Mutating a nanobody against a VbhA domain protein

The target is an antitoxin VbhA domain-containing protein from Cyanophyceae.

Target sequence: MKVEHPNELPITEAEAKELEHLKKTIERAIEDGVITRAEFETIKGSIFRQGIISASQLNREISLYRQLVADKLGTGEIFAEPPQ

Starting nanobody: QVQLQESGGGLVQAGGSLRLSCTTSGFTSTIDMMSWFRQAPGEEREFVGAIRLRDGSTDYADSVKGRFTISRDNAKNTFYLQMNSLKTEDTAVYYCAASDFDTSRYGNRAVYLYWGQGTQVTVSS

Folding the sequences together gives this model.
């Protein structure tokens, strides 16, 4: 019998919709292979929006950002605008 | 890729001091927050303190306030944890962590995307 992790909660329908919204926001931002400062701020605002967000949902959203943005910046699949 | 490397760990007597360093390298233009965490055997990683890169502001866990100080150098690629008045309960592996996000949730380890391998600090009585 597997031991369940006590800090993971099943995703709710509302949380799934928010996660899908975040995914589409990120996909639009990286579509041309370059993520702008403004697009970073939009993604940050979506993840850290006002209101209560569960620890499980924060983990899901940060993990999605890591997969679609941070890892791809690290491999050179996409590029960030230079700082100004 | 962002890479973090801690150094400066070691054995120190209670009441003593130690300074840890965290050197950042690679593509760092998106990093807005740096932090230190620590992990004692059999425990989860525990927040120690953070520094916001935008303005240099810091915050610390209650257990280390007044004893530990985070600072950065002018080159912006090295961060320090100055640990004073060390106690045996400060014994842990210390990790440097970084986030792309400047957030009030900086005490939550899930916010940090990049982690060093850790450096051992052992405080003897």
């Amino acid at each position: 019998m597997k031991v369940e992790h006590p800090n993971e909660l099943p995703i709710t329908e509302a949380e799934a919709k928010e996660l899908e919204h975040l995914k589409k926001t990120i996909e639009r931002a990286i579509e041309d292979g370059v993520i702008t400062r403004a697009e970073f701020e939009t993604i940050k605002g979506s993840i850290f929006r006002q209101g209560i967000i569960s620890a499980s949902q924060l983990n899901r959203e940060i993990s999605l950002y890591r997969q679609l943005v941070a890892d791809k910046l690290g491999t050179g699949e996409i590029f960030a605008e230079p700082p100004q | 890729q962002v890479q973090l490397q801690e150094s400066g760990g070691g054995l120190v007597q209670a009441g003593g001091s130690l300074r840890l360093s965290c050197t950042t390298s690679g593509f760092t233009s998106t990093i807005d927050m740096m932090s230190w965490f620590r992990q004692a055997p059999g425990e989860e990683r525990e927040f120690v303190g953070a520094i916001r890169l935008r303005d240099g502001s810091t915050d610390y866990a209650d257990s280390v306030k007044g004893r530990f100080t985070i600072s950065r150098d002018n080159a912006k690629n090295t961060f320090y944890l100055q640990m004073n008045s060390l106690k045996t309960e400060d014994t842990a592996v210390y990790y440097c962590a970084a986030s792309d996000f400047d957030t009030s949730r900086y005490g939550n380890r899930a916010v940090y995307l990049y982690w060093g391998q850790g450096t051992q600090v052992t405080v003897s009585s």

Every structure and change in binding described here is computed by a model, not measured.

The first round makes two mutations in the nanobody's CDR3 loop: F to H at position 101 and D to T at position 102, numbering straight along the chain. F101 nestles among the target's K44, I47, F48, I62 and Y65, while D102 only grazes K44. The variant is a far poorer predicted binder, and the model cannot place it reliably. A smaller, more polar ring probably suits this greasy patch badly, though either mutation could be responsible.

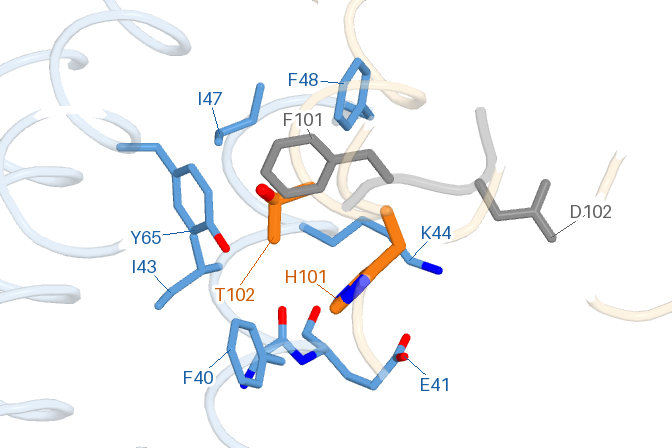
F to H at position 101 and D to T at position 102, overlaid on the earlier pose, with old side chains gray, new ones orange and target residues, including K44, F48 and Y65, blue. In every panel, a dashed line is a polar contact in that particular model; the description keeps to bonds found in a majority of the models.

Round two returns to the starting design and changes D to M at position 100 in CDR3. The aspartate rests against target Y65 and forms a hydrogen bond with it. A large predicted loss follows, with no dependable picture of the complex. Methionine is a poor hydrogen-bond partner, so losing that link is a plausible cause.

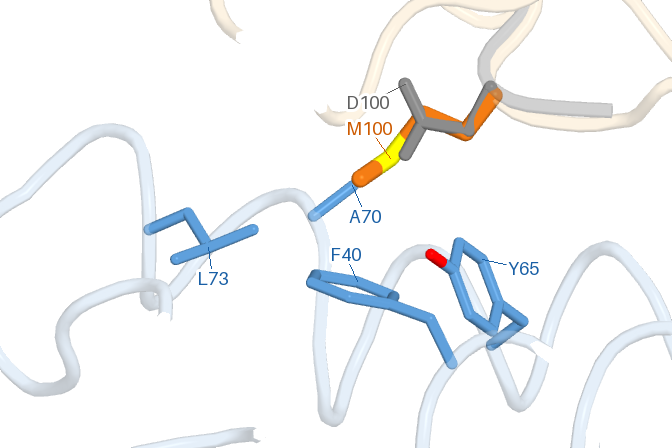
D to M at position 100, with target F40, Y65, A70 and L73.

Next comes Y to E at position 112, a CDR3 residue that just brushes target R66. The model finds this variant much less likely to bind and settles on no clear pose. Such a light contact does not explain the result. The tyrosine may help support the loop's shape, a job glutamate would do poorly despite its possible attraction to arginine.

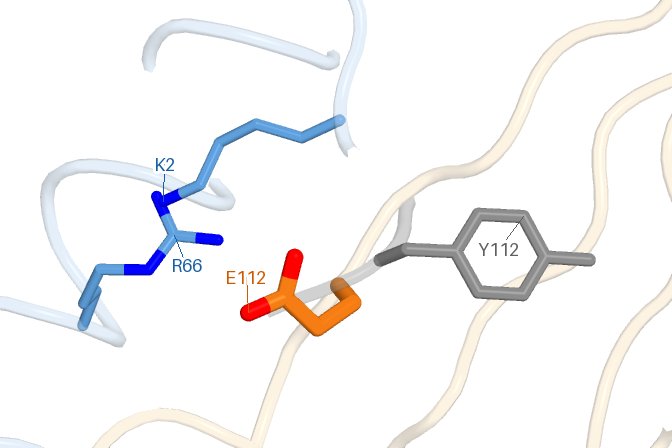
Y to E at position 112, with target K2 and R66.

Round four changes L to G at position 113, where the CDR3 leucine lies against target Y65 and R66. The predicted loss is large, and the new contacts are uncertain. Glycine removes the side chain and makes the backbone more flexible, either of which could unsettle this part of the interface.

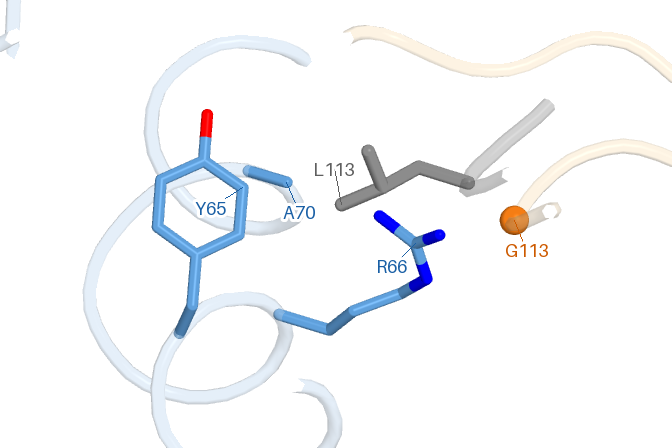
L to G at position 113, with target Y65, R66 and A70.

Round five puts an aromatic ring at the same spot beside target Y65 and R66, with L to Y at position 113. This too is a far poorer predicted binder, without a trustworthy pose. Since both glycine and tyrosine fare badly, the site seems to call for a nonpolar side chain of about leucine's size.

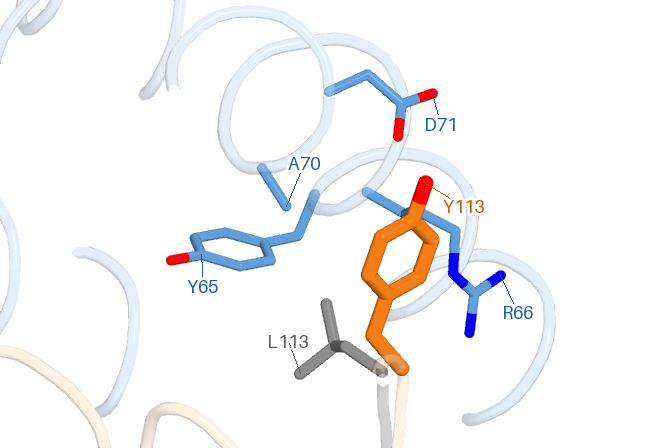
L to Y at position 113, overlaid on the earlier pose, with target Y65, R66, A70 and D71.

In round six, D to Y at position 100 replaces the aspartate that hydrogen-bonds to target Y65. Binding becomes much less likely by the model, which offers no convincing arrangement. Tyrosine can form hydrogen bonds, but it is bulky and uncharged. Taken with methionine, it suggests that aspartate's short reach or its charge matters here.

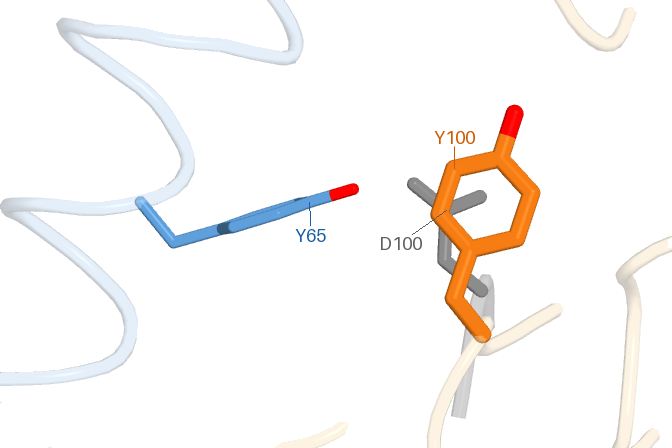
D to Y at position 100, with target Y65.

Round seven adds a hydroxyl group through F to Y at position 101, on the ring surrounded by target K44, I47, F48, I62 and Y65. The result is a large predicted loss, and the nanobody's placement becomes uncertain. The pocket may have no room for the hydroxyl, or no partner to make up for the water it sheds on burial.

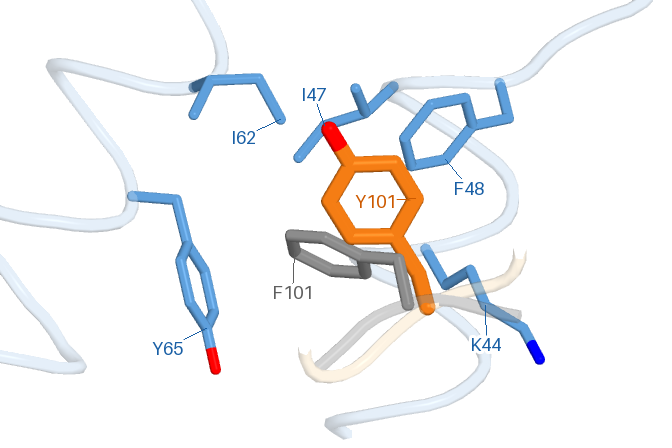
F to Y at position 101, overlaid on the earlier pose, with target K44, I47, F48, I62 and Y65.

Round eight pairs T to S at position 30 in CDR1 with R to S at position 54 in CDR2. T30 leans on target F40, whereas R54 makes no lasting contact. Together they give a much poorer predicted binder whose contacts cannot be read. Serine lacks threonine's methyl group, which may cost packing against F40, but an indirect role for R54 is also possible.

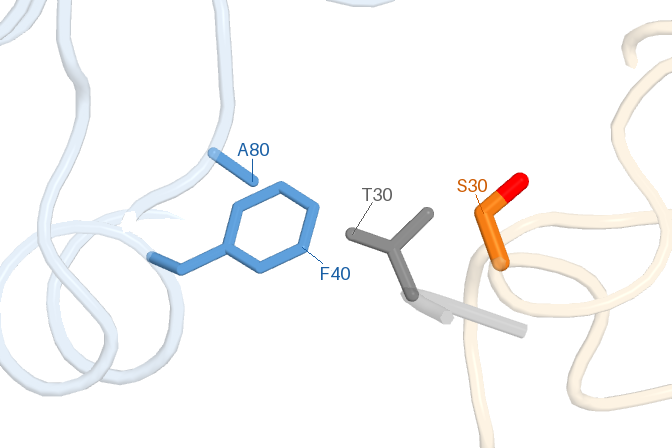
T to S at position 30, with target F40 and A80.

Two CDR3 tyrosines change in round nine: Y to F at position 112 and Y to R at position 114. They lightly touch target R66 and A70, respectively. The model predicts a large loss and finds no reliable fit. The faint contacts leave this unexplained, and the two mutations cannot be judged separately.

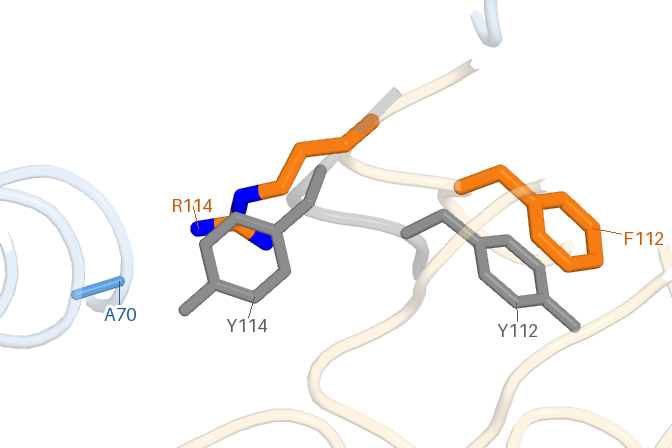
Y to F at position 112 and Y to R at position 114, with target A70.

Round ten combines D to R at position 100 with L to D at position 113. Both original residues contact target Y65, and the leucine also meets R66. This variant is far less likely to bind, by the model, and has no well-defined pose. Reversing a charge and putting an acid at a packing site could each be damaging, in line with the single mutations at these positions.

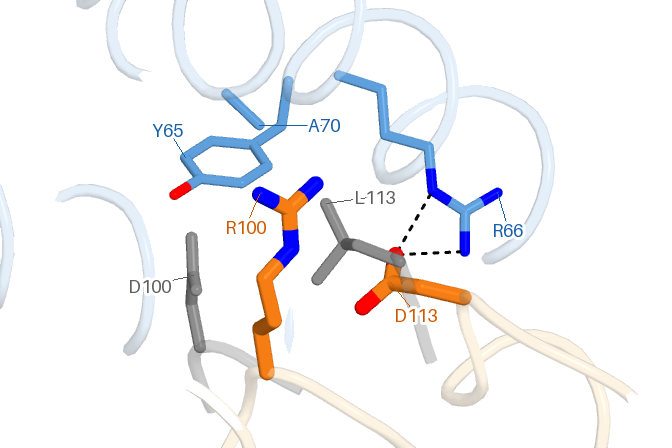
D to R at position 100 and L to D at position 113, with target Y65, R66 and A70.

Round eleven tries F to M at position 101, putting a flexible nonpolar chain where the ring meets target I47, F48, I62 and their neighbors. It brings a large predicted loss, again with no credible complex. Greasiness alone appears insufficient. Alongside the histidine and tyrosine variants, this points to a pocket suited to phenylalanine's flat, wholly nonpolar ring.

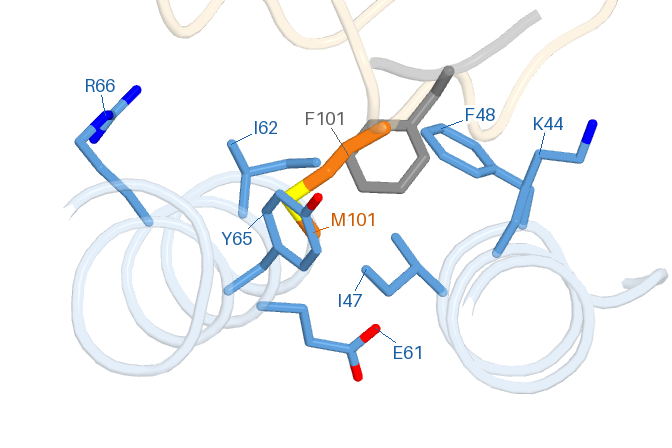
F to M at position 101, overlaid on the earlier pose, with target residues including I47, F48, I62 and Y65.

The starting sequence is still the best design so far when round twelve changes S to R at position 104. This CDR3 serine has no consistent contact with the target. The variant is a better predicted binder, and R104 is carried forward. The arginine makes no stable contact either, so the contacts do not account for the gain.

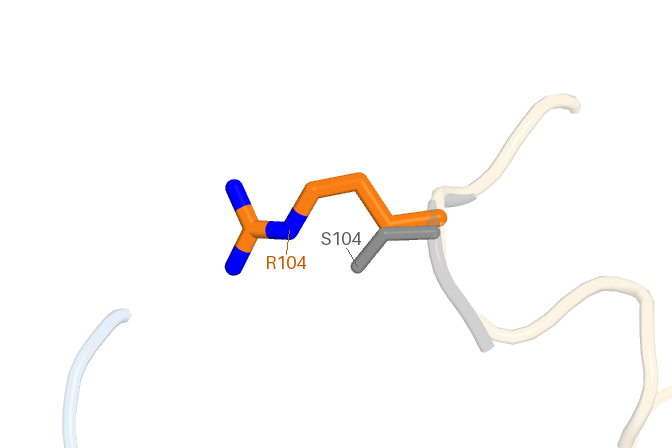
S to R at position 104, with no target residue close enough to draw.

Round thirteen adds R to F at position 105 and R to P at position 109, both in CDR3. R105 lies against target F48, while R109 has no regular partner on the target. The pair yields a predicted gain, and both mutations are kept. F105 covers F48 and also reaches target I53 and L58, while P109 still makes no lasting contact. Nearby, the nanobody's R104 now hydrogen-bonds to the target backbone at F48, R49 and G51, although a bond from the L113 backbone to target R66 is lost. Phenylalanine plausibly suits this nonpolar patch, and proline may stiffen the loop, but neither can take the credit alone.

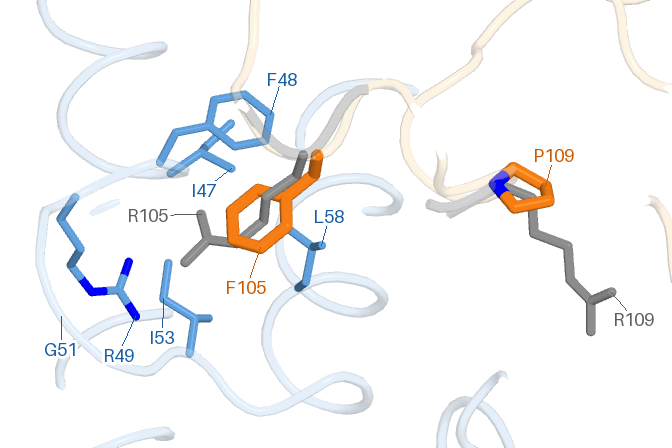
R to F at position 105 and R to P at position 109, with target residues including F48, I53 and L58.

From that design, round fourteen makes T to E at position 103 and V to N at position 111. Both CDR3 residues press against target F48. The outcome is a far poorer predicted binder that the model cannot seat with any certainty. A charge and a polar amide are probably poor company for that ring, though their separate effects are unknown.

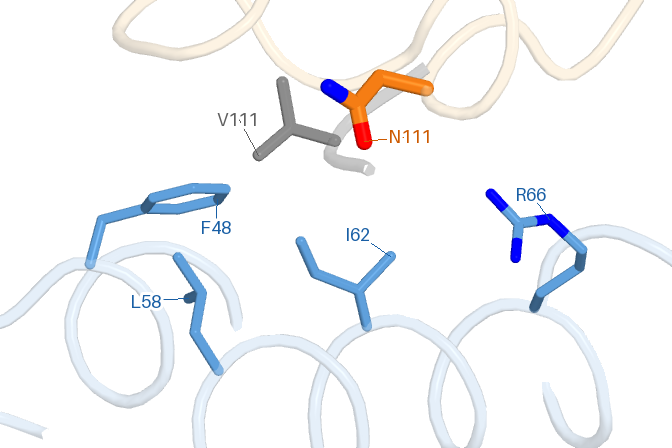
V to N at position 111, with target F48, L58, I62 and R66.

Round fifteen changes G to I at position 107, a CDR3 residue in glancing contact with target M1. Predicted binding stays about the same, and the mutation is not kept. The isoleucine finds no steady partner, so its added nonpolar surface probably goes unused.

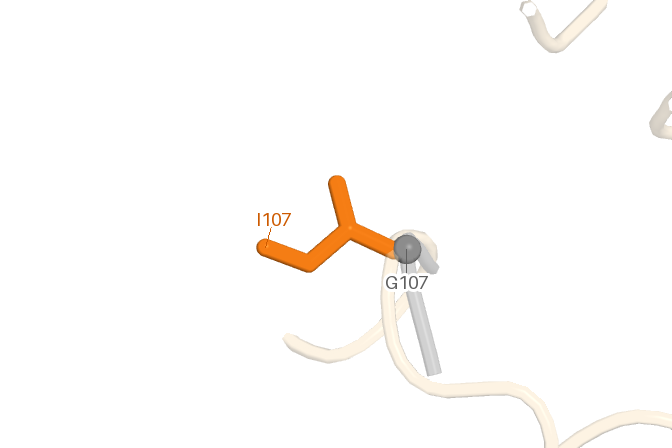
G to I at position 107, with no target residue close enough to draw.

In round sixteen, D to S at position 102 removes the negative charge that skims target K44. The model rates the variant about as likely to bind, so D102 stays. S102 hydrogen-bonds to K44 through its backbone, and the bond between the nanobody's L113 backbone and target R66 returns. These may offset the lost charge, or the charge may simply matter little.

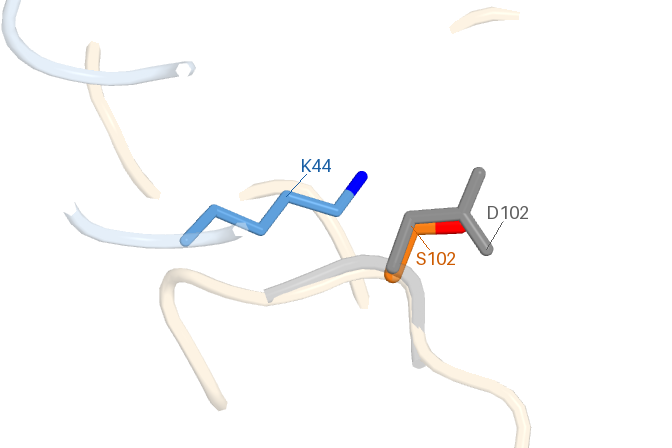
D to S at position 102, with target K44.

Round seventeen makes T to L at position 30 in CDR1. In the best design so far, this threonine only brushes target R37, F40, L73 and A80. The predicted gain is large, and the mutation is kept. Leucine settles against F40, L73 and A80, probably because its longer nonpolar side chain fills space that threonine leaves open. That reading also fits the earlier loss with the smaller serine, although that variant carried a second mutation.

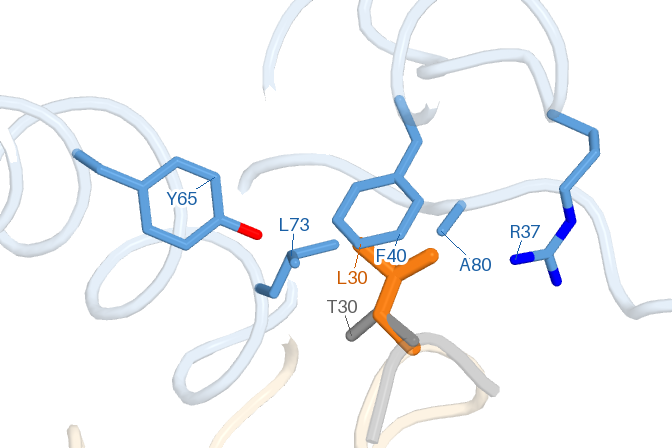
T to L at position 30, with target R37, F40, Y65, L73 and A80.

Round eighteen makes Y to L at position 114, where the CDR3 tyrosine now rests on target A70. The variant is much less likely to bind, by the model, and its pose is unresolved, so Y114 stays. Both variants that lose this ring fare badly, suggesting that its broad face covers A70 or braces the base of the loop.

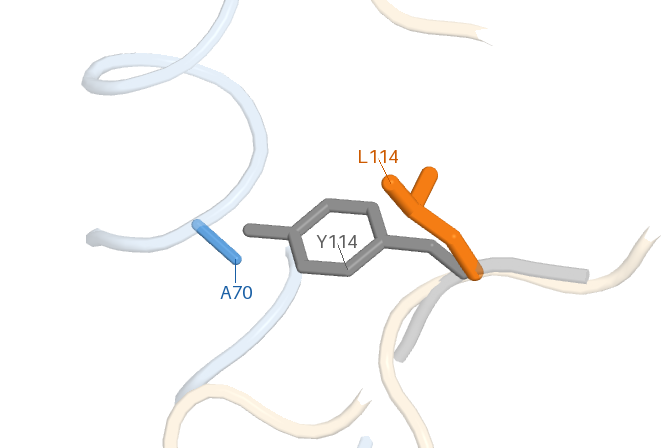
Y to L at position 114, overlaid on the earlier pose, with target A70.

The best design overall comes from round seventeen. It carries T to L at position 30, S to R at position 104, R to F at position 105 and R to P at position 109. It is a far better predicted binder than the starting nanobody, and its interface is modelled with confidence.

Final sequence: QVQLQESGGGLVQAGGSLRLSCTTSGFTSLIDMMSWFRQAPGEEREFVGAIRLRDGSTDYADSVKGRFTISRDNAKNTFYLQMNSLKTEDTAVYYCAASDFDTRFYGNPAVYLYWGQGTQVTVSS

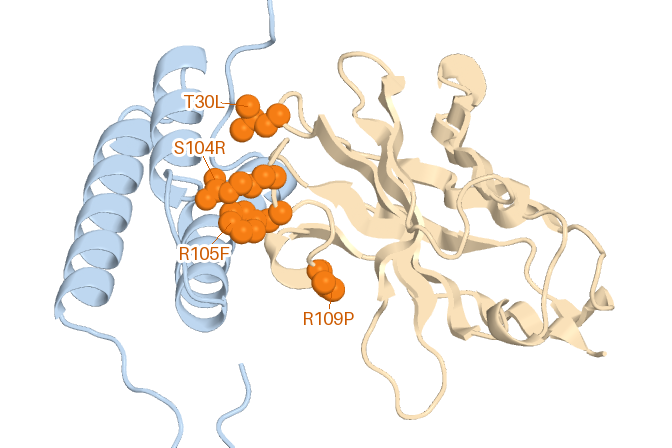
The final complex, with the target pale blue, the nanobody pale orange and the side chains that differ from the start shown as orange spheres.

Against this target, the predictions favor a closely fitted, largely nonpolar CDR3 core. Position 101 wants phenylalanine, which in the final design sits among target F40, K44, I47, F48, I62 and Y65. Position 100 favors aspartate for its hydrogen bond to target Y65, and position 113 favors a medium-sized leucine against Y65 and R66. The nanobody's tyrosines are worth keeping too: Y114 lies on target A70, and Y112 bonds to target R66 through its backbone, though the role of its ring is unclear.

Around that core, the model rewards nonpolar side chains that reach a matching surface. The clearest case is leucine at position 30, against target F40, L73 and A80. Phenylalanine at 105 spreads over target F48, I53 and L58, though it is tested only together with proline at 109. Arginine at 104 helps on its own and, in the final design, bonds to the backbone of the target loop at F48, R49 and G51.

The predictions argue against reshaping or adding polarity to the nanobody's F101, putting bulky residues at 100, making 113 much smaller or larger, or removing the ring at 112 or 114. They also disfavor making 103 and 111 more polar together, beside target F48. Serine at 102 and isoleucine at 107 are tolerated but bring no predicted gain, so an extra hydrogen bond or a greasier side chain is not enough by itself.